The binder, a nanobody, covers a mostly helical face of a phosphopantetheine-binding protein from Actinoalloteichus. This surface is a patch of leucines and valines, bordered by loops and a largely acidic rim. Every structure and outcome below is a model's prediction, plausible but not verified by measurement.

Target sequence: MNHDHDHLENTLRDVLVSTLELGVPRDTVPARGLLDTLGLDSVSCVRFLLAVEREFDIEIGDEDLTPQLVDDLAVLADYVRARTSTANTG

Starting nanobody: QVQLAESGGGLVQAGGSLRLSCAASGRLLAFYKMGWFRQAPGKERDFVAGIIVRYGTTYYADSVKGRFTITRDNYKNTLYLQMDSLKPEDTAVYYCKGITFDTSRREWVNVWGQGTLVTVSS

Predicted complex (target, then binder):
Amino acid sequence: MNHDHDHLENTLRDVLVSTLELGVPRDTVPARGLLDTLGLDSVSCVRFLLAVEREFDIEIGDEDLTPQLVDDLAVLADYVRARTSTANTG
Amino acid sequence: QVQLAESGGGLVQAGGSLRLSCAASGRLLAFYKMGWFRQAPGKERDFVAGIIVRYGTTYYADSVKGRFTITRDNYKNTLYLQMDSLKPEDTAVYYCKGITFDTSRREWVNVWGQGTLVTVSS
């Protein structure tokens, strides 16, 4: 479980760093507490999720929108994996 | 502070057309999704049309398919609803909605406009 998440979480770190132009190595991005650690504002959170949808060609349903999707990379990685491995028809 | 403001409502005869606008005013929310809802007198607020900002993909309630068209002008940050072939059953207050993330509340939130009245006479 740990190694499967490492690859996808690092891809999500790349998306975050690139999308928000953070200018830091991806390994400095924490797995959780992103809102406080990176000082994310509303625009950044929306842009991040939109970039994730583009990167993985998924749609995040309204009922699935939780604060953790923009604050916790493990939660986001689990969501992405579920949508790309079994039912990515959208 | 961001508010959504609808305009373009009014009185129109059945078979006529109206175009509603929804403008964001104030500072900086990026919207993940936007849409139109309506509330007829004595009824619940119902979904009319929505748009997914990333793809421009549109969704419509069955009752308006083929008659209403939702569009977004990203340059003006304005949402539109073109309403054609209007029926008396379309009479309602129309509301614009956007979904965004509120960092101070740490929640995904709906931002609603004040509404614009559309009256379709028979």
């Amino acid at each position: 479980m740990n190694h499967d998440h490492d690859h996808l979480e690092n891809t999500l770190r790349d998306v975050l760093v690139s999308t928000l132009e953070l200018g830091v190595p991806r390994d400095t991005v924490p797995a959780r507490g992103l809102l406080d650690t990176l000082g994310l504002d509303s625009v950044s959170c929306v842009r991040f999720l939109l970039a994730v949808e583009r990167e993985f060609d998924i749609e995040i349903g309204d009922e699935d929108l939780t604060p953790q999707l923009v604050d916790d990379l493990a939660v986001l990685a689990d969501y992405v994996r579920a949508r790309t491995s079994t039912a990515n028809t959208g | 502070q961001v508010q959504l403001a609808e305009s373009g409502g009014g009185l129109v005869q059945a078979g006529g057309s109206l175009r509603l606008s929804c403008a964001a005013s104030g500072r900086l929310l990026a919207f993940y999704k936007m849409g139109w809802f309506r509330q007829a007198p004595g009824k619940e607020r119902d979904f009319v049309a929505g748009i997914i900002v990333r793809y421009g993909t549109t969704y419509y309630a069955d009752s308006v398919k083929g008659r209403f068209t939702i569009t977004r002008d990203n340059y003006k940050n304005t949402l539109y609803l073109q309403m054609d072939s209007l029926k008396p059953e379309d009479t309602a207050v129309y509301y614009c909605k956007g979904i965004t993330f509120d960092t101070s509340r740490r929640e995904w939130v709906n931002v609603w406009g004040q509404g614009t009245l559309v009256t379709v006479s028979s």

Residues are numbered sequentially along each chain, without an antibody numbering scheme. Substitutions are always in the binder, and each mutant is made from and compared with the reference, the best design so far.

## Ala30Ser/Ile99Thr

In CDR1, Ala30 rests against target Val43 and Val46, while Ile99 in CDR3 only grazes target Asp62 and Leu65. Computed binding goes down, and the mutant has no reliable pose. Both substitutions bring a hydroxyl near nonpolar surface, which may be costly, but their effects cannot be separated.

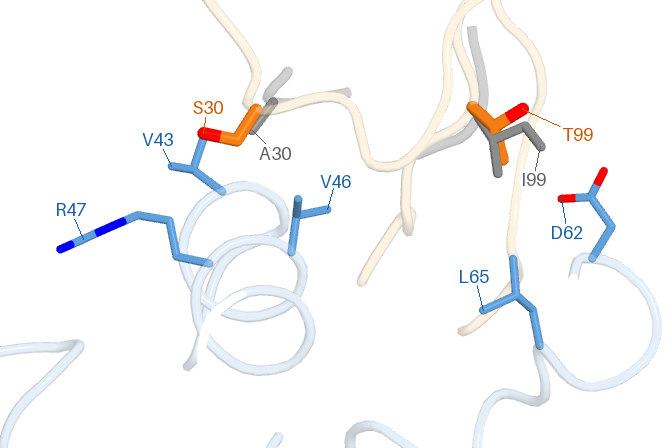
Ala30Ser/Ile99Thr near target Val43, Val46, Asp62 and Leu65, with old side chains gray, new ones orange and target residues blue. Throughout, dashed lines are the polar contacts of just the one model drawn; some don't hold up in repeat predictions, and the text doesn't count them.

## Tyr55Phe

Tyr55, in CDR2, makes only glancing contact with target Glu53, Asp57 and Ile58. Predicted binding is essentially unchanged, so the starting design remains the reference. The phenylalanine lies against target Glu53 and Arg54, and packing grows elsewhere, but binder Tyr32 loses its hydrogen bond to the backbone of target Ile60. These changes may roughly cancel.

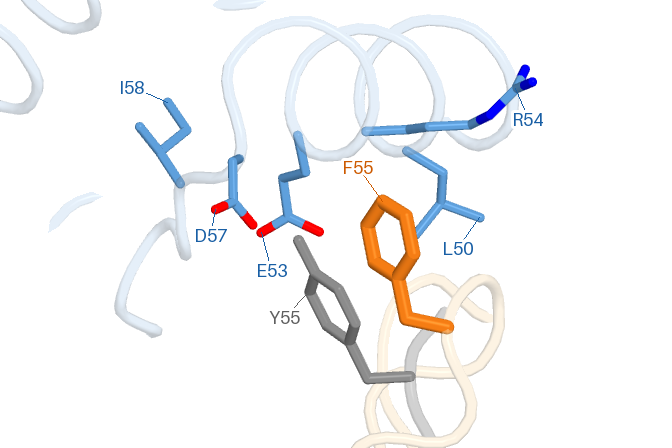
Tyr55Phe with target Leu50, Glu53, Arg54, Asp57 and Ile58.

## Tyr55Val/Trp108Glu

This pairs the peripheral Tyr55 with Trp108 in CDR3, which lies on target Val46, Leu49, Leu65 and Thr66 and hydrogen-bonds to the Thr66 backbone. The modelled interaction gets much weaker, and no dependable pose emerges. A carboxylate in the tryptophan's hydrophobic site is the likelier cause, although the valine could contribute.

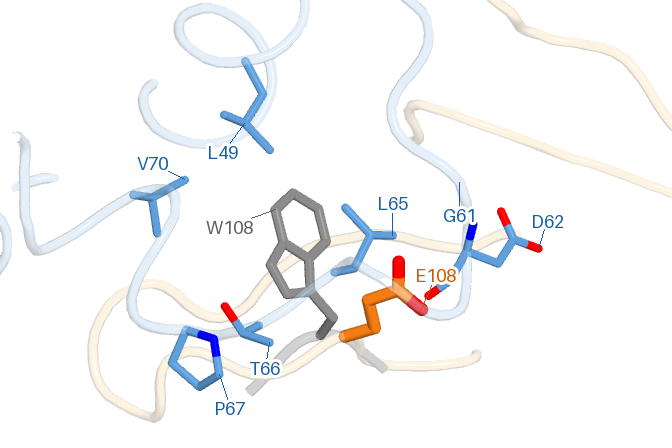
Trp108Glu, overlaid on the reference pose, with target Leu49, Leu65, Thr66 and Val70.

## Tyr55Lys/Phe101Gly

Tyr55 now changes along with Phe101, whose ring sits among target Leu35, Cys45, Pro67 and Val70 while its backbone hydrogen-bonds to target Ser42. Predicted binding is sharply reduced, and the binder cannot be placed with confidence. Glycine would leave that pocket empty and loosen CDR3; the lysine's share is unknown.

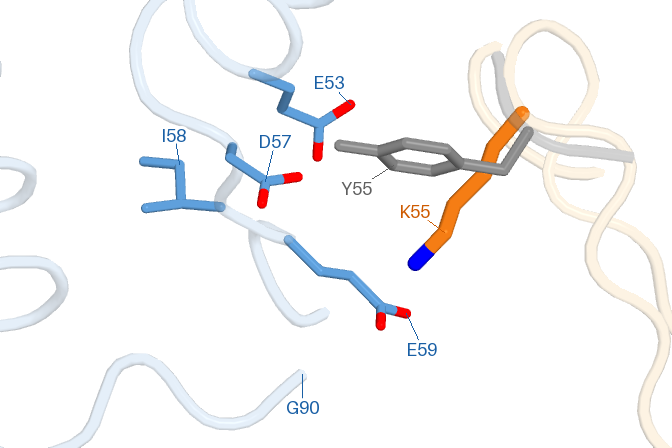
Tyr55Lys, overlaid on the reference pose, beside target Glu53, Asp57, Ile58 and Glu59.

## Leu28Lys/Phe101Ser

Leu28 in CDR1 touches target Val43, and Phe101 occupies the pocket between target Leu35 and Val70. The pair is computed to be strongly unfavorable, with no trustworthy pose. Both substitutions put polar groups where hydrophobic side chains meet the target, so either could be responsible.

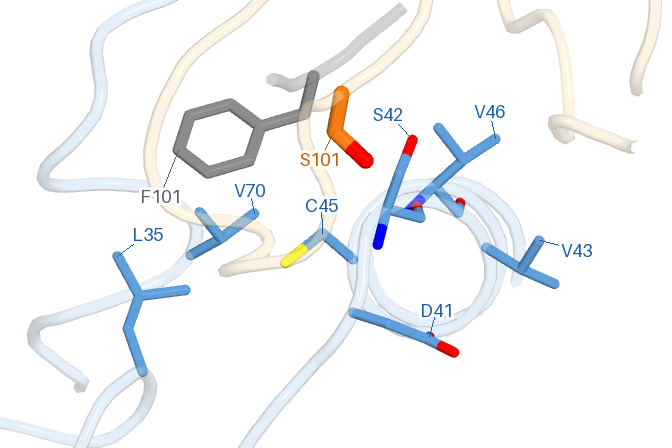
Phe101Ser, overlaid on the reference pose, among target Leu35, Ser42, Cys45 and Val70.

## Tyr32Phe/Trp108Leu

Tyr32 in CDR1 packs against target Leu50, Glu53 and Leu65, and hydrogen-bonds to Glu53 and the Ile60 backbone. Trp108 covers the neighboring patch around target Leu49. Computed binding goes down steeply, leaving the pose uncertain. Both replacements are hydrophobic, but neither side chain can hydrogen-bond and leucine covers less surface, which together may explain the loss.

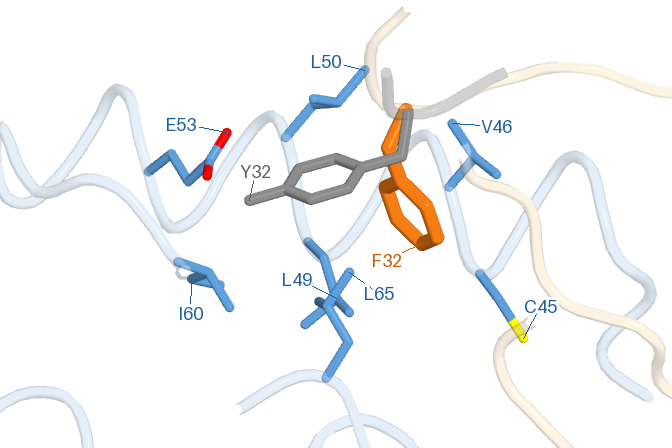
Tyr32Phe with target Val46, Leu49, Leu50, Glu53, Ile60 and Leu65.

## Tyr32Thr

Here Tyr32 changes alone, giving up the ring that lies on target Leu50 and Leu65 and carries a hydroxyl toward Glu53. The modelled interaction becomes far weaker and lacks a well-defined pose. The loss belongs to this position: threonine has a hydroxyl too, but is probably too short to replace either the packing or the hydrogen bonds.

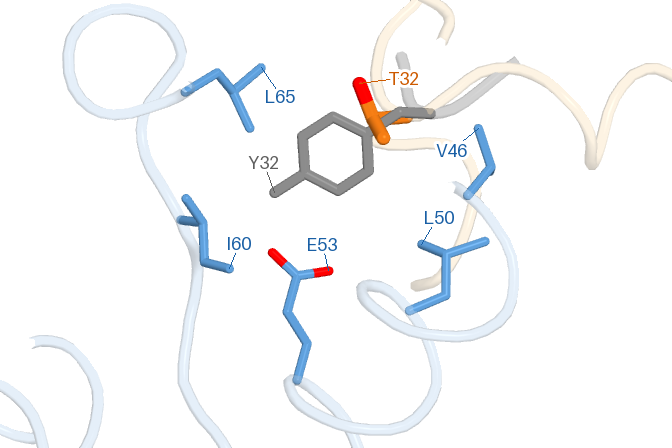
Tyr32Thr, overlaid on the reference pose, with target Leu50, Glu53, Ile60 and Leu65.

## Tyr32His/Phe101Asn

These substitutions replace Tyr32, beside target Leu50 and Glu53, and Phe101, beside target Cys45 and Pro67. Predicted binding is greatly reduced, and no convincing pose is found. Smaller, more polar side chains presumably suit these largely nonpolar sites poorly, though histidine cannot be judged separately.

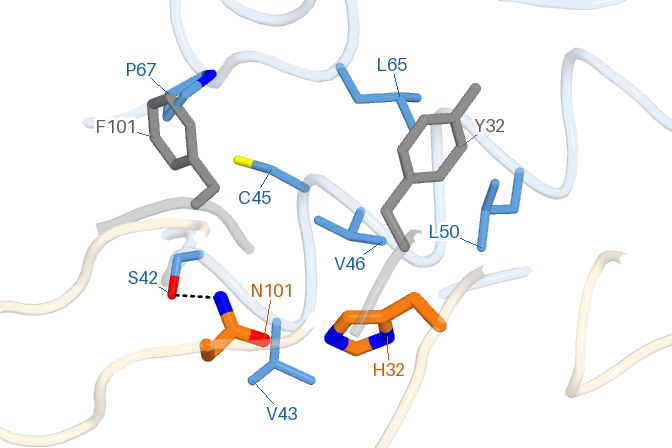
Tyr32His/Phe101Asn with target Cys45, Val46, Leu50, Leu65 and Pro67.

## Tyr55Ile/Trp108Leu

Tyr55 skims the rim near target Ile58, whereas Trp108 spans target Val46 to Thr66. Computed binding falls a long way, and the placement is unreliable. Trp108Leu recurs here with a different partner and the same result, which suggests, without proving, that leucine cannot stand in for the indole.

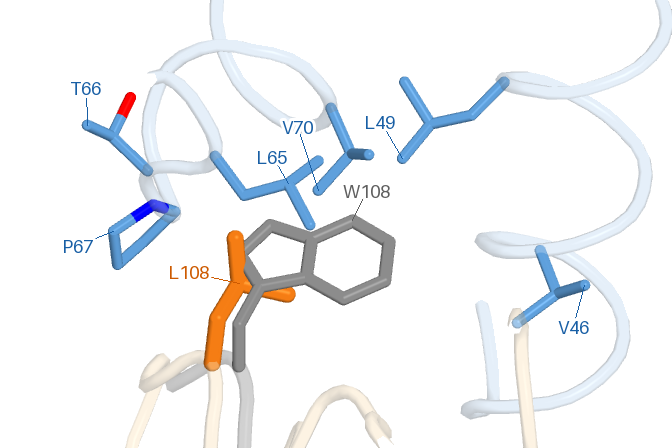
Trp108Leu with target Val46, Leu49, Leu65 and Thr66.

## Arg54Lys/Phe101Glu

The binder's Arg54, in CDR2, lies against target Glu53 and the like-charged target Arg54, while Phe101 fills its nonpolar pocket. The combination is computed to be highly unfavorable, and the model settles on no pose. Lysine preserves the charge, so suspicion falls mainly on burying a glutamate among target Leu35, Pro67 and Val70.

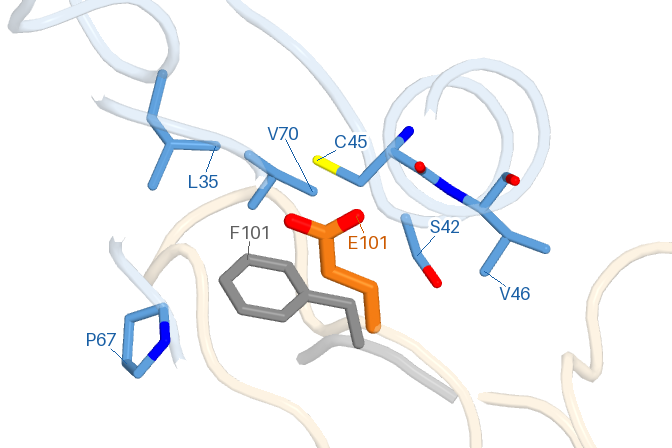
Phe101Glu, overlaid on the reference pose, among target Leu35, Cys45, Pro67 and Val70.

## Lys33Arg/Arg54Leu

Lys33 in CDR1 forms a salt bridge with target Asp62, and binder Arg54 sits close to the positive charge of target Arg54. Predicted binding is improved, and this mutant becomes the reference.

Arg33 pairs with target Glu53 as well as Asp62, and hydrogen-bonds to the Ile60 backbone, which binder Tyr32 releases. Leu54 settles on target Leu50, joined by binder Ile52, which leaves target Glu59, and by binder Tyr55. Binder Tyr32 also reaches target Val46. The broader bonding of a guanidinium, relief of charge repulsion and added hydrophobic packing could all help, so neither substitution takes sole credit.

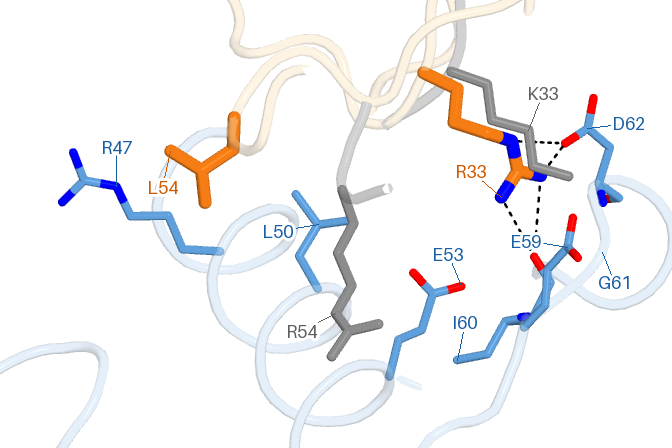
Lys33Arg/Arg54Leu with target Leu50, Glu53, Ile60 and Asp62.

## Arg106Lys/Trp108Ile

Arg106 in CDR3 leans on target Leu35 and forms a salt bridge with Asp36; Trp108 still covers the Leu49 patch. The modelled interaction gets markedly weaker. Lys106 keeps the arginine's contacts, but Ile108 touches only target Leu65, Thr66 and Pro67, without the backbone hydrogen bond. Binder Phe101 shifts from target Leu35 and Pro67 toward the vacated Val46 and Leu49, suggesting that the tryptophan helps hold CDR3 in place.

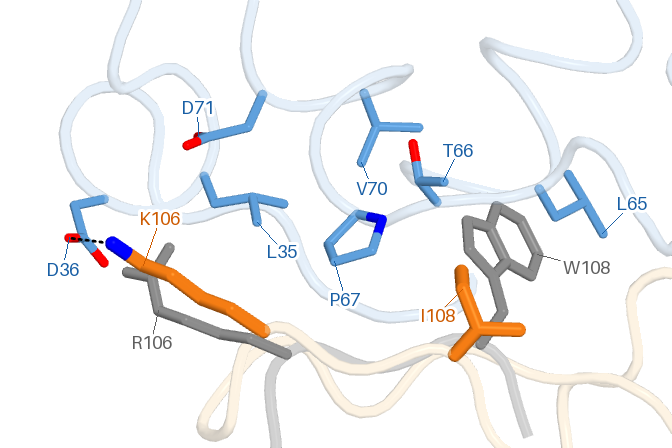
Arg106Lys/Trp108Ile with target Leu35, Asp36, Leu65, Thr66 and Pro67.

## Tyr55Phe with Arg33 and Leu54

In the current reference, Tyr55 rests on target Leu50 and Arg54. Computed binding goes up substantially, and Phe55 is carried forward with Arg33 and Leu54.

The ring keeps the same partners, while binder Ala30 loses target Val43 and binder Thr100 loses its hydrogen bond to target Ser42, so the contacts do not explain the gain. Perhaps shedding the hydroxyl pays only once the ring belongs to a hydrophobic cluster around target Leu50, which would fit the earlier neutral result.

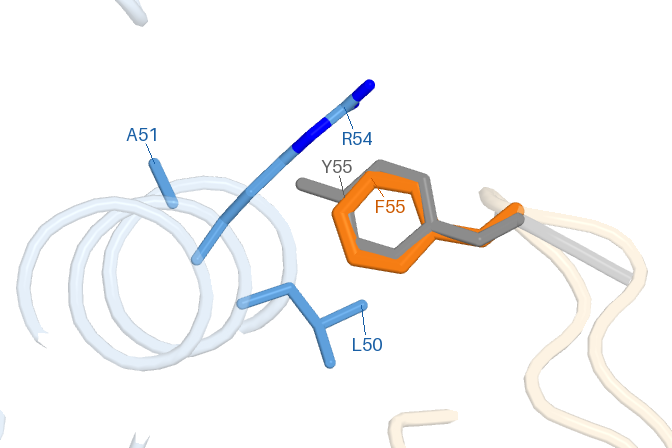
Tyr55Phe with target Leu50, Ala51 and Arg54.

## Ile52Met

Ile52 is part of the CDR2 cluster on target Leu50. Predicted binding is reduced by a wide margin. Methionine only brushes target Leu50 and Glu53, so shape seems to matter here: a flexible, unbranched chain may not reproduce the compact fit of isoleucine.

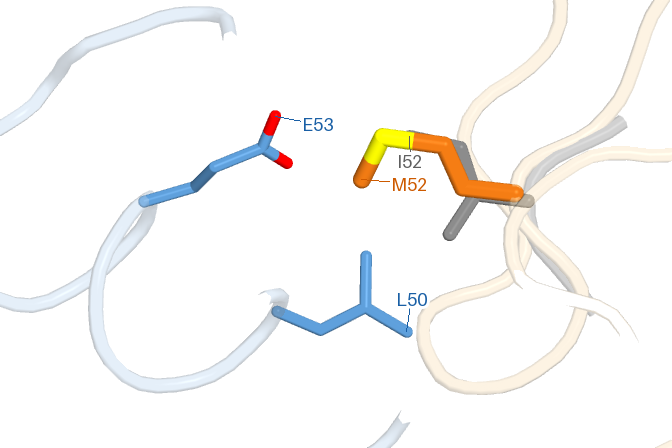
Ile52Met with target Leu50 and Glu53.

## Phe101Ser

Phe101, still enclosed by target Leu35, Cys45, Pro67 and Val70, now changes alone. The substitution is computed to be very unfavorable. Serine retains the backbone hydrogen bond to target Ser42 but none of the packing, which points to the ring as this position's main contribution.

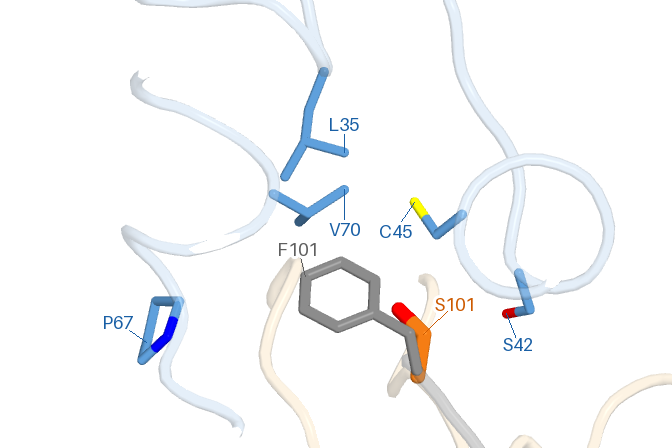
Phe101Ser with target Leu35, Ser42, Cys45, Pro67 and Val70.

## Tyr32Pro

Tyr32 now contacts target Val46, Leu49, Leu50 and Leu65 and hydrogen-bonds to Glu53. Computed binding goes down. Proline holds on to Val46 and Leu50 but loses the rest. New contacts, including binder Leu29 on target Val43 and binder Ile99 on target Leu65, may soften the loss, though this reference differs from the one in which threonine was tried.

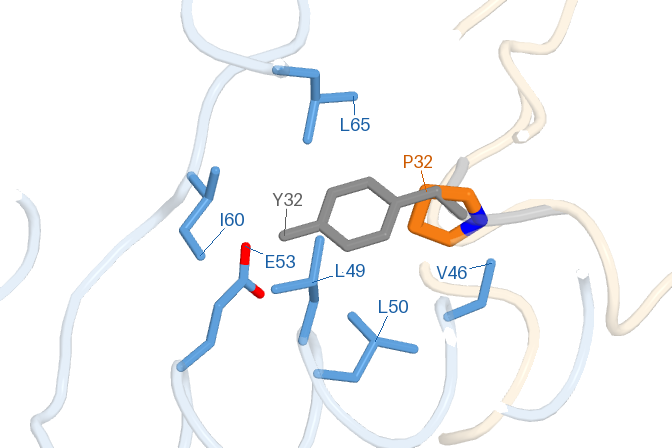
Tyr32Pro with target Val46, Leu49, Leu50, Glu53 and Leu65.

## Phe55Arg/Trp108Phe

Phe55 lies on target Leu50 and Arg54, and Trp108 bridges target Val46 and the Thr66 backbone. The modelled interaction gets weaker. Arg55 keeps the packing and hydrogen-bonds to the target Leu50 backbone, but brings a positive charge near target Arg54. Phe108 retains target Leu49, Leu65 and Thr66 and adds Val70, yet loses Val46 and the hydrogen bond. Either substitution could account for the decline.

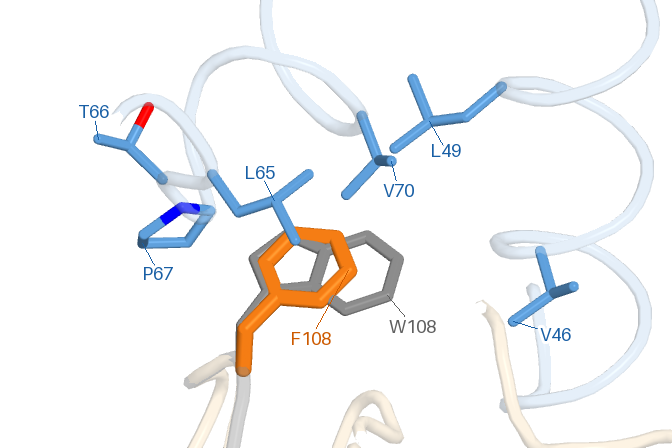
Trp108Phe with target Val46, Leu49, Leu65, Thr66 and Val70.

## Phe31Met/Phe101Val

Phe31 in CDR1 has only slight contact with target Val46, while Phe101 reaches across its pocket to target Pro67 and Val70. Predicted binding is severely reduced. Met31 stays marginal, and Val101 keeps the backbone hydrogen bond but packs only against target Ser42 and Cys45. Valine is probably too small for the pocket, although a role for Phe31 in shaping CDR1 cannot be excluded.

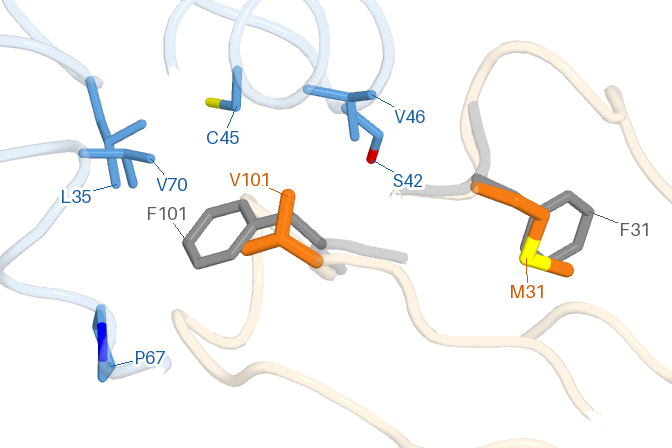
Phe31Met/Phe101Val with target Leu35, Cys45, Val46, Pro67 and Val70.

## What the target wants

The best design is Lys33Arg/Arg54Leu/Tyr55Phe, with a confidently modelled interface and predicted binding much stronger than at the start.

Final nanobody: QVQLAESGGGLVQAGGSLRLSCAASGRLLAFYRMGWFRQAPGKERDFVAGIIVLFGTTYYADSVKGRFTITRDNYKNTLYLQMDSLKPEDTAVYYCKGITFDTSRREWVNVWGQGTLVTVSS

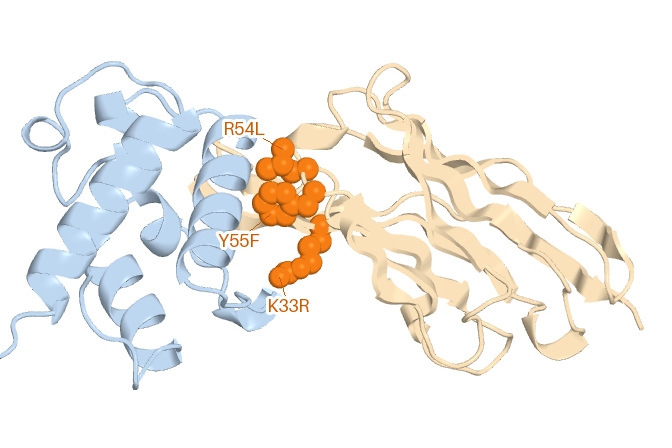
The final complex, with the target pale blue, the binder pale orange and the side chains that differ from the start as orange spheres.

The predictions favor large aromatic side chains across the target's hydrophobic center. Binder Phe101 fills the pocket of target Leu35, Cys45, Pro67 and Val70, and binder Tyr32 covers target Val46, Leu49, Leu50 and Leu65 while hydrogen-bonding to Glu53. Single substitutions support both. Binder Trp108 adds broad packing and a hydrogen bond to the target Thr66 backbone; every mutant lacking it has reduced predicted binding, though it never changes alone.

Around target Leu50, the model prefers a close-fitting nonpolar cluster of binder Ile52, Leu54 and Phe55, with the phenylalanine helping only after Lys33Arg/Arg54Leu. The acidic rim is met by positive charge: binder Arg33 with target Glu53 and Asp62, binder Lys97 with target Asp62, and binder Arg106 with target Asp36.

The predictions argue against smaller or charged side chains at binder positions 32, 101 and 108, against methionine at 52 and, more tentatively, against positive charge facing target Arg54.